Substitutions in a minibinder against ribosomal protein bS6

A tryptophan, the only one in the chain, sat among the exposed strands that formed the binding site on small ribosomal subunit protein bS6 from a Nitrospinota bacterium. All structures and outcomes described here were computed predictions, and none was tested experimentally.

Target sequence: MPKYECVYIVEPEKTEDQVVQITNDLKAFVEKEGGTVEHIEQWGKKKNAYTIGKSRYGYYTLMHYTVTGPTVAKIERNLNLNESVLKFITVNHNPQTLLRPSSEVPSTYGNKEGGGGRY

Starting sequence of the 78-residue binder: GKRKYGYAYQIEAFLKSEDPENDLTIVDIERNYTLEEMREDAKEALEYMKELAEEELEEYGYESLKIRVDEFEIVDEN

Folding the sequences together gives this model.
Amino acid sequence: MPKYECVYIVEPEKTEDQVVQITNDLKAFVEKEGGTVEHIEQWGKKKNAYTIGKSRYGYYTLMHYTVTGPTVAKIERNLNLNESVLKFITVNHNPQTLLRPSSEVPSTYGNKEGGGGRY
Amino acid sequence: GKRKYGYAYQIEAFLKSEDPENDLTIVDIERNYTLEEMREDAKEALEYMKELAEEELEEYGYESLKIRVDEFEIVDEN
Repeated sequence: MPKYECVYIVEPEKTEDQVVQITNDLKAFVEKEGGTVEHIEQWGKKKNAYTIGKSRYGYYTLMHYTVTGPTVAKIERNLNLNESVLKFITVNHNPQTLLRPSSEVPSTYGNKEGGGGRY
Repeated sequence: GKRKYGYAYQIEAFLKSEDPENDLTIVDIERNYTLEEMREDAKEALEYMKELAEEELEEYGYESLKIRVDEFEIVDEN
């Protein structure tokens, strides 16, 4: 069963408790559809590079789940129907098809912008 | 077999503050239909992100800036 990575953005007017509830509801939906949620990262409130609707900020959540391809469409419809979700992107979690894996970001903060390890 | 559905990029700018509670992350995520569109759009988005993040760095006095670019392929499993 294929693994997917989904990033979704919740409107900034929600409380952290409401964001967690949205995440738990999505997890429950994935499990109801026969999938497995393998990883959740709450990235918290981030600034959007551009305004999404009227929102300059949003709560970003990363979810990894294992489902069949047709189930992805159901999950995306669930997100589309949630008026609190500003935007989402689902990608395959498949390192062979990526130009650059996204598994780790060096946590080094220095004065070297775009440090040697990036390119 | 697999059917390609599109491509996506994610660009993150991490601005570190003296107080970690004041750290800022700026995010741009987009989905494109072709690899060429995704790469061209990501290139433009990266230049825009550099400008935006550098303005934040200078205006608000963050200590450092780091930018990460990730590219993905989206496929349906049969």

In the starting model, the binder's second strand paired through its backbone with target K47 and A49, its first strand touched the tryptophan, W43, and its third lay against target V91. Every substitution was in the binder. Each mutant was built on the best design up to that point, called the working design, and compared with it.

1. The first mutant combined F to W at position 14, in the first strand, with I to L at position 67, in the third. Neither original residue had a steady contact with the target. The binder carrying both roughly matched the working design in predicted binding, and neither was kept. The pose shifted and L67 formed a backbone hydrogen bond with target V105, to no evident benefit, while W14 still had no lasting contact.

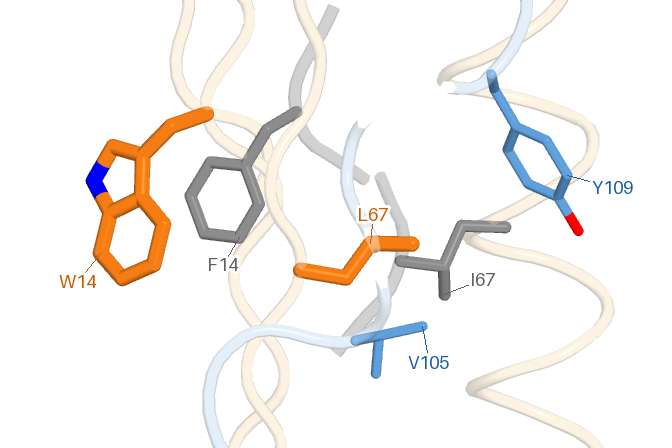
I to L at position 67 and F to W at position 14 with target V105 and Y109, old side chains in gray, new ones in orange and target residues in blue. Only one of the repeated predictions is pictured each time, with dashes for its possible hydrogen bonds; the text goes by what most predictions agree on, which may be fewer bonds.

2. I to W at position 29 was paired with R to W at position 68. In the second strand, I29 had rested on target V7 and I89 and made a backbone hydrogen bond to target K87. In the third, R68 had hydrogen-bonded to the backbone of target S102. This variant was predicted to bind far worse and had no reliable pose. A rigid indole may have been too bulky at 29, or the loss of the arginine may have mattered.

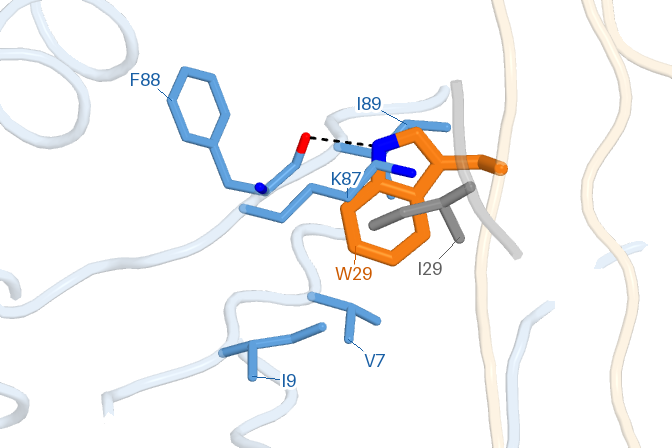
I to W at position 29, with target V7, I9, K87, F88 and I89.

3. E to K at position 30 replaced a second-strand glutamate that had a hydrogen bond to target Y50 and a salt bridge to target K87. Placed in the working design, it shifted predicted binding unfavorably. The model could not place the binder with confidence, probably because an attraction to K87 had become a repulsion.

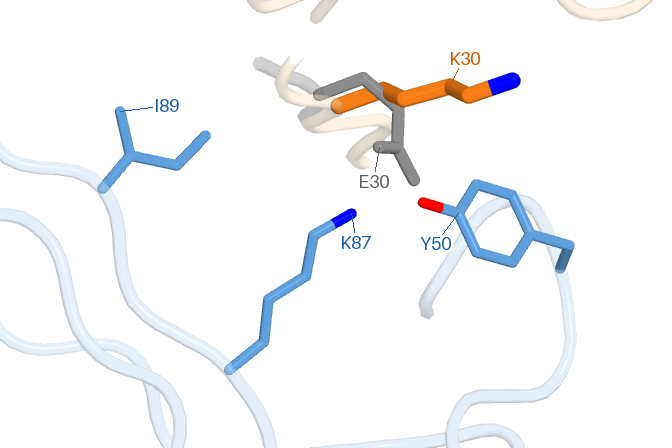
E to K at position 30, with target Y50, K87 and I89.

4. E to K at position 56 came with I to G at position 67. E56, on the helix, had formed a salt bridge with target K47, whereas I67 had no stable contact. Put simply, the pair made the binder stick less tightly in the prediction, and its pose was uncertain. Lysine could have repelled K47 and glycine could have loosened the third strand, but the effects were not separable.

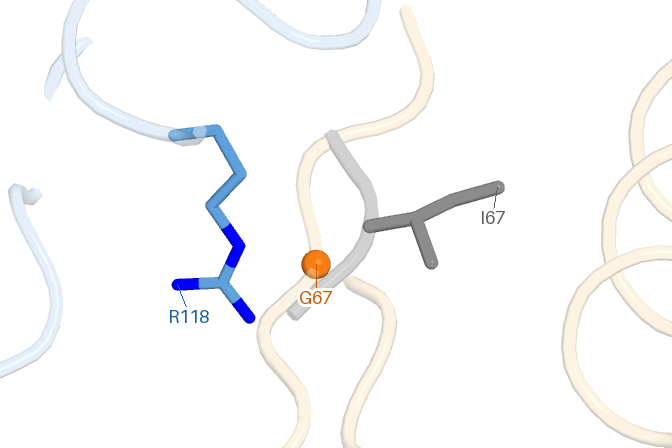
I to G at position 67, laid onto the earlier design's pose, with target R118.

5. Both L to Y at position 52 and E to Q at position 56 fell on the helix, where L52 had leaned on target A49 and E56 had paired with target K47. The predicted effect was unfavorable for binding, and no dependable pose emerged. Like the previous mutant, this one lacked the negative charge at 56, which suggested that the salt bridge helped. Crowding by the tyrosine was also possible.

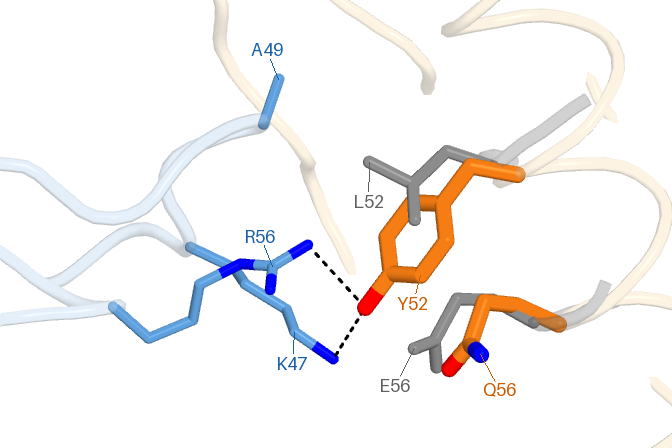
L to Y at position 52 and E to Q at position 56, with target K47, A49 and R56.

6. E to R at position 30 was combined with E to D at position 73. E30 had engaged target Y50 and K87, while E73, in the third strand, had only grazed target N92 and T97. With these substitutions, binding was expected to be compromised, and the binder's placement was unresolved. A positive charge beside K87 was again the likely cause, although D73 may have contributed.

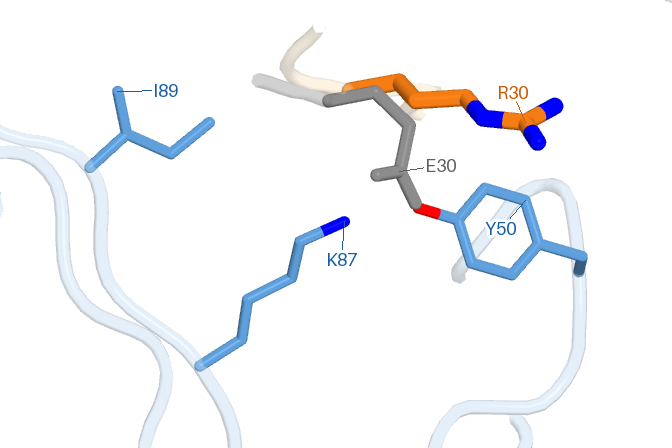
E to R at position 30, with target Y50, K87 and I89.

7. L to K at position 24 changed a second-strand leucine that lay against target K47. The binder carrying it underperformed the working design in predicted binding and had no trustworthy pose. Leucine presumably suited the hydrocarbon stem of K47, whereas a lysine brought like charges together.

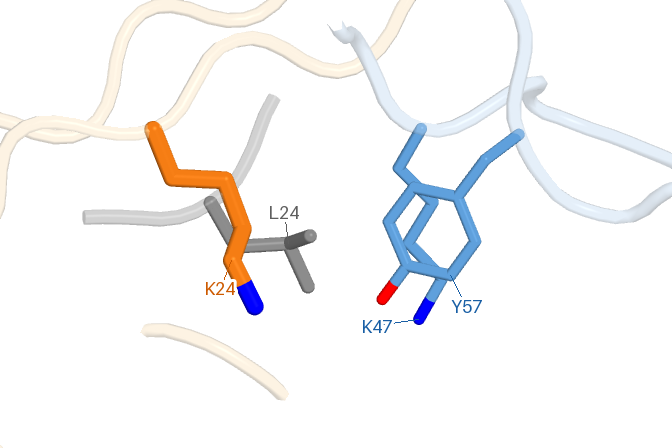
L to K at position 24, with target K47 and Y57.

8. I to S at position 26 altered the middle of the pairing strand, where I26 had nestled against target K47 and A49. The serine variant was predicted to bind far worse, with no settled pose. Small, polar serine probably lost both the nonpolar contact and the strand-favoring shape of isoleucine.

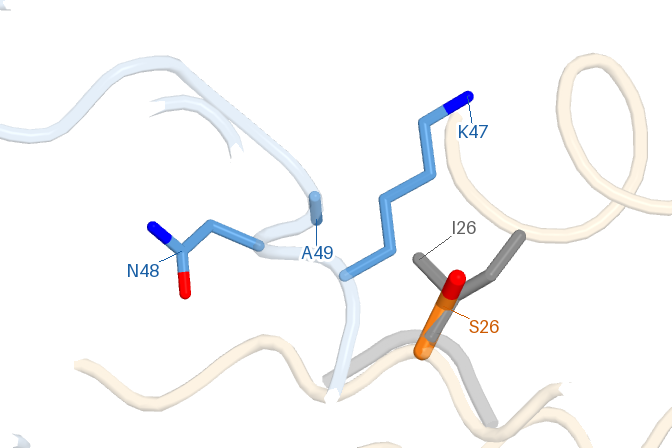
I to S at position 26, laid onto the earlier design's pose, with target K47, N48 and A49.

9. I to L at position 26 was joined by D to A at position 70. I26 had contacted target K47 and A49, and D70, in the third strand, had just brushed target R100 and P101. Together they shifted predicted binding sharply for the worse, leaving the pose in doubt. Leucine is as nonpolar as isoleucine but branches farther from the backbone, so shape may have mattered, though A70 could not be excluded as a cause.

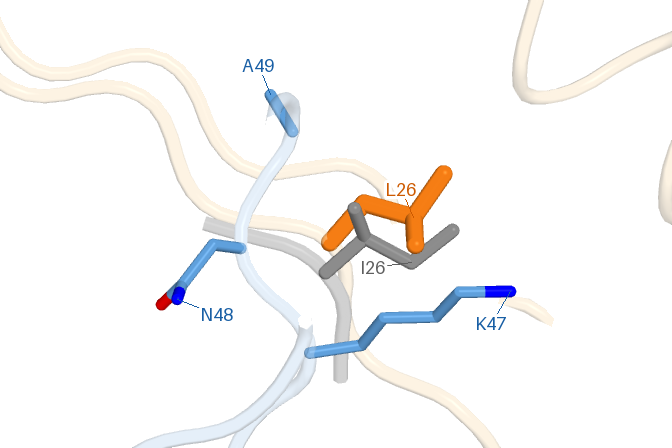
I to L at position 26, with target K47, N48 and A49.

10. I to M at position 29 replaced the isoleucine that sat on target V7 and I89. In the prediction it made the binder stick more tightly, and this mutant became the working design. M29 kept those contacts and the backbone bond to target K87, and also reached target I9. A long, flexible side chain seemed to fit this hydrophobic patch, where bulky tryptophan may not have. As the pose shifted, binder K50 met target V105 and binder E71 gained a salt bridge to target R100, while binder E30 lost its hydrogen bond to target Y50.

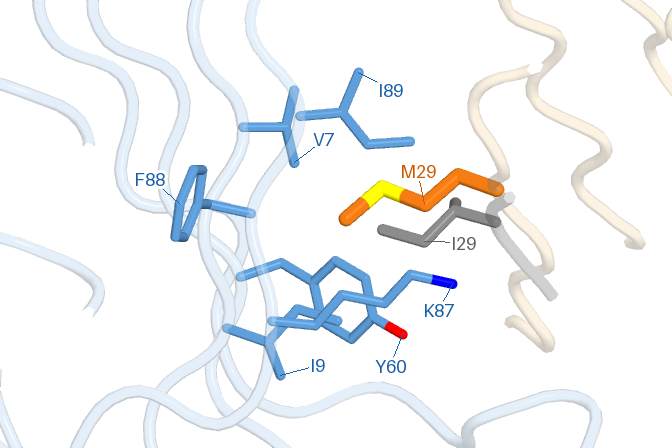
I to M at position 29, with target V7, I9, Y60, K87, F88 and I89.

11. E to A at position 18 accompanied I to L at position 26. E18 lay in a loop without a persistent target contact, and I26 had rested on target K47 and A49. The computed effect on binding was strongly unfavorable, and no credible pose was found. Leucine at 26 had now fared badly with two different partners, making it the likelier cause, although it was never tried alone.

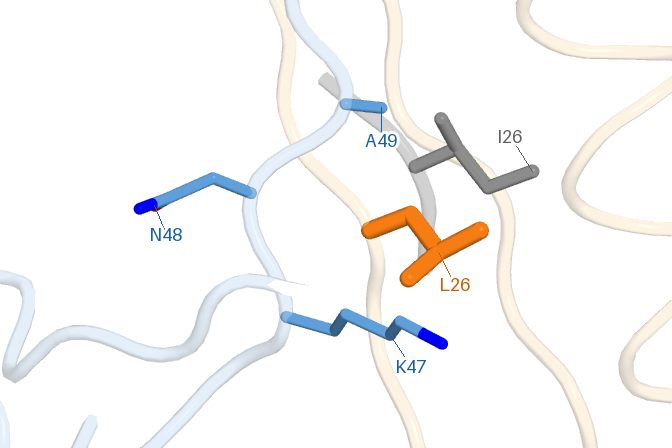
I to L at position 26, with target K47, N48 and A49.

12. V to I at position 27 was made with I to R at position 74. V27 had touched target K46 and Y60 while pairing through its backbone with target K47 and A49, and I74, in the third strand, had lain on target V91. Binding was expected to be greatly improved, and both substitutions entered the working design. I27 kept the valine's contacts and extended to target W43. R74 formed a salt bridge with target E76 and a hydrogen bond to the backbone of target T90. In the shifted pose, binder E73 gained a backbone bond with target N92 but left target L99, and binder K50 left target V105. Fuller packing and the new charge pair could each have helped.

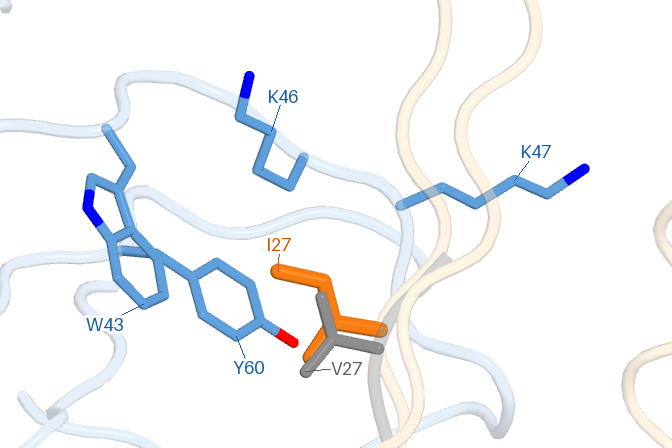
V to I at position 27, with target W43, K46, K47 and Y60.

13. E to N at position 77 changed a loop residue near the binder's end that by then only skimmed target Y4 and G69. The binder carrying it fell short of the working design in predicted binding. The pose moved, N77 hydrogen-bonded to target Y4, and binder E73 regained target L99. These added contacts did not explain the decline.

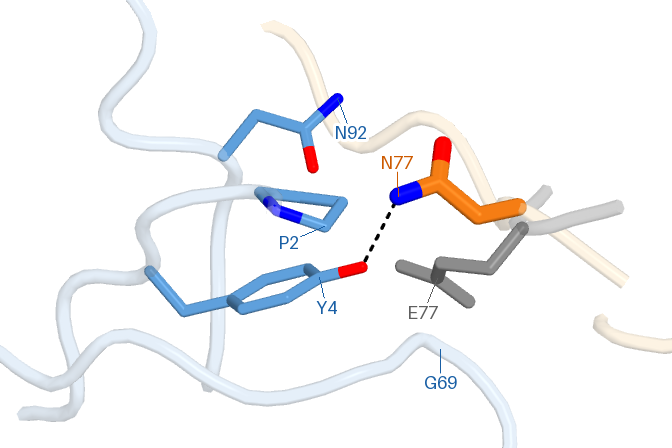
E to N at position 77, with target P2, Y4, G69 and N92.

14. Q to M at position 10 was paired with Y to H at position 48. From the first strand, Q10 had touched target W43, and from the helix, Y48 had touched target Y50. This variant was predicted to bind better and became the working design. With a shift in pose, M10 contacted both target W43 and V7, while H48 made only glancing contact with target A49. Methionine plausibly suited that nonpolar surface better than glutamine, but neither substitution was isolated.

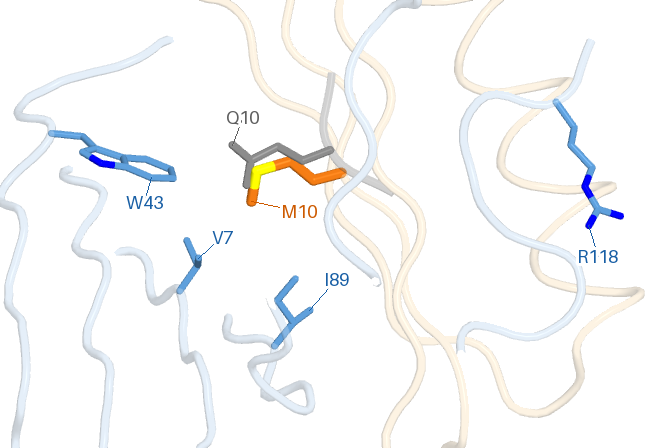
Q to M at position 10, with target V7, W43, I89 and R118.

15. I to W at position 26 came with F to I at position 72. I26 had fitted against target K47 and A49, and F72, in the third strand, had covered target V91 and L98. The pair moved predicted binding steeply downward, and the pose could not be established. Tryptophan may have disturbed the strand pairing, as the other replacements at 26 might have, and the smaller I72 may have left a gap.

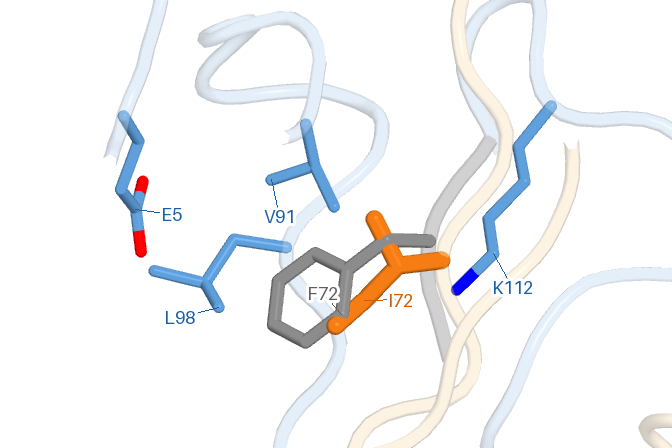
F to I at position 72, laid onto the earlier design's pose, with target E5, V91, L98 and K112.

16. R to K at position 74 replaced the arginine that was then salt-bridged to target E76 and lying against target V91. It made the binder stick less tightly in the model and was not kept. K74 had only faint contact with target N92. The pose shifted, and although binder M29 picked up target Y60, binder E73 and V75 lost their backbone bonds to N92. Positive charge alone was apparently insufficient without arginine's reach and broad hydrogen-bonding tip.

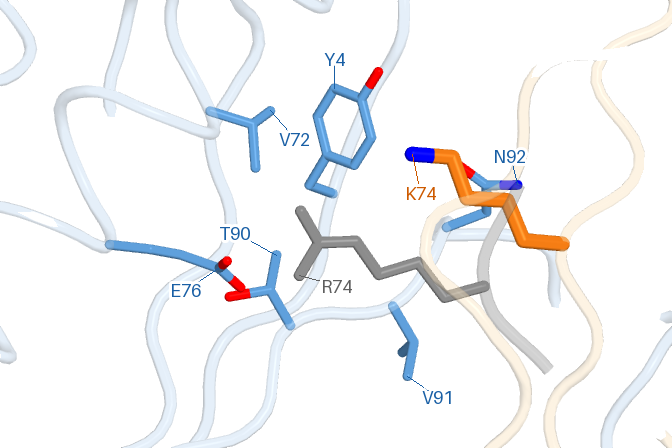
R to K at position 74, with target Y4, V72, E76, T90, V91 and N92.

The best design overall was mutant 14, which carried M10, I27, M29, H48 and R74. It had a confidently modelled interface and was predicted to bind far better than the starting design.

Final sequence: GKRKYGYAYMIEAFLKSEDPENDLTIIDMERNYTLEEMREDAKEALEHMKELAEEELEEYGYESLKIRVDEFERVDEN

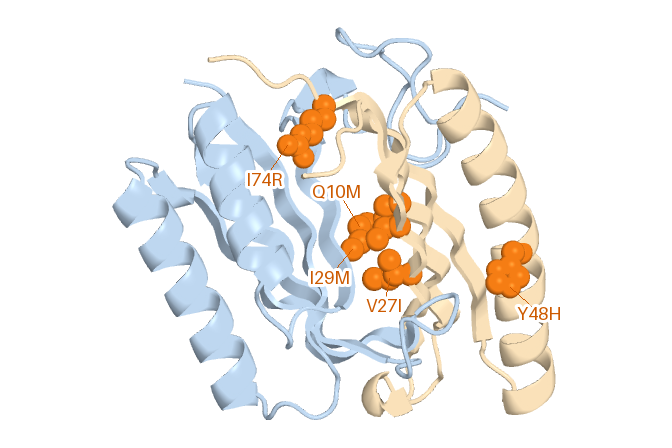
The final complex, with the target in pale blue, the binder in pale orange and side chains that differ from the start as orange spheres.

The predictions favored a binder strand paired with target K47 and A49 through positions 25 and 27, with isoleucine at 26 and leucine at 24. They favored methionine at 29 for the hydrophobic patch of target V7, I9 and I89. Isoleucine at 27 and methionine at 10 reached target W43, though each was tried only alongside another substitution. Glutamate was preferred at 30, opposite target K87, and probably at 56, opposite target K47. On the third strand, the best design had phenylalanine at 72 over target V91 and L98, arginine at 74 beside target E76, and backbone bonds from 73 and 75 to target N92. The predictions argued against positive charges facing the target's lysines, any of the tested replacements at 26, lysine at 74, asparagine at 77 and, less certainly, tryptophan at 29.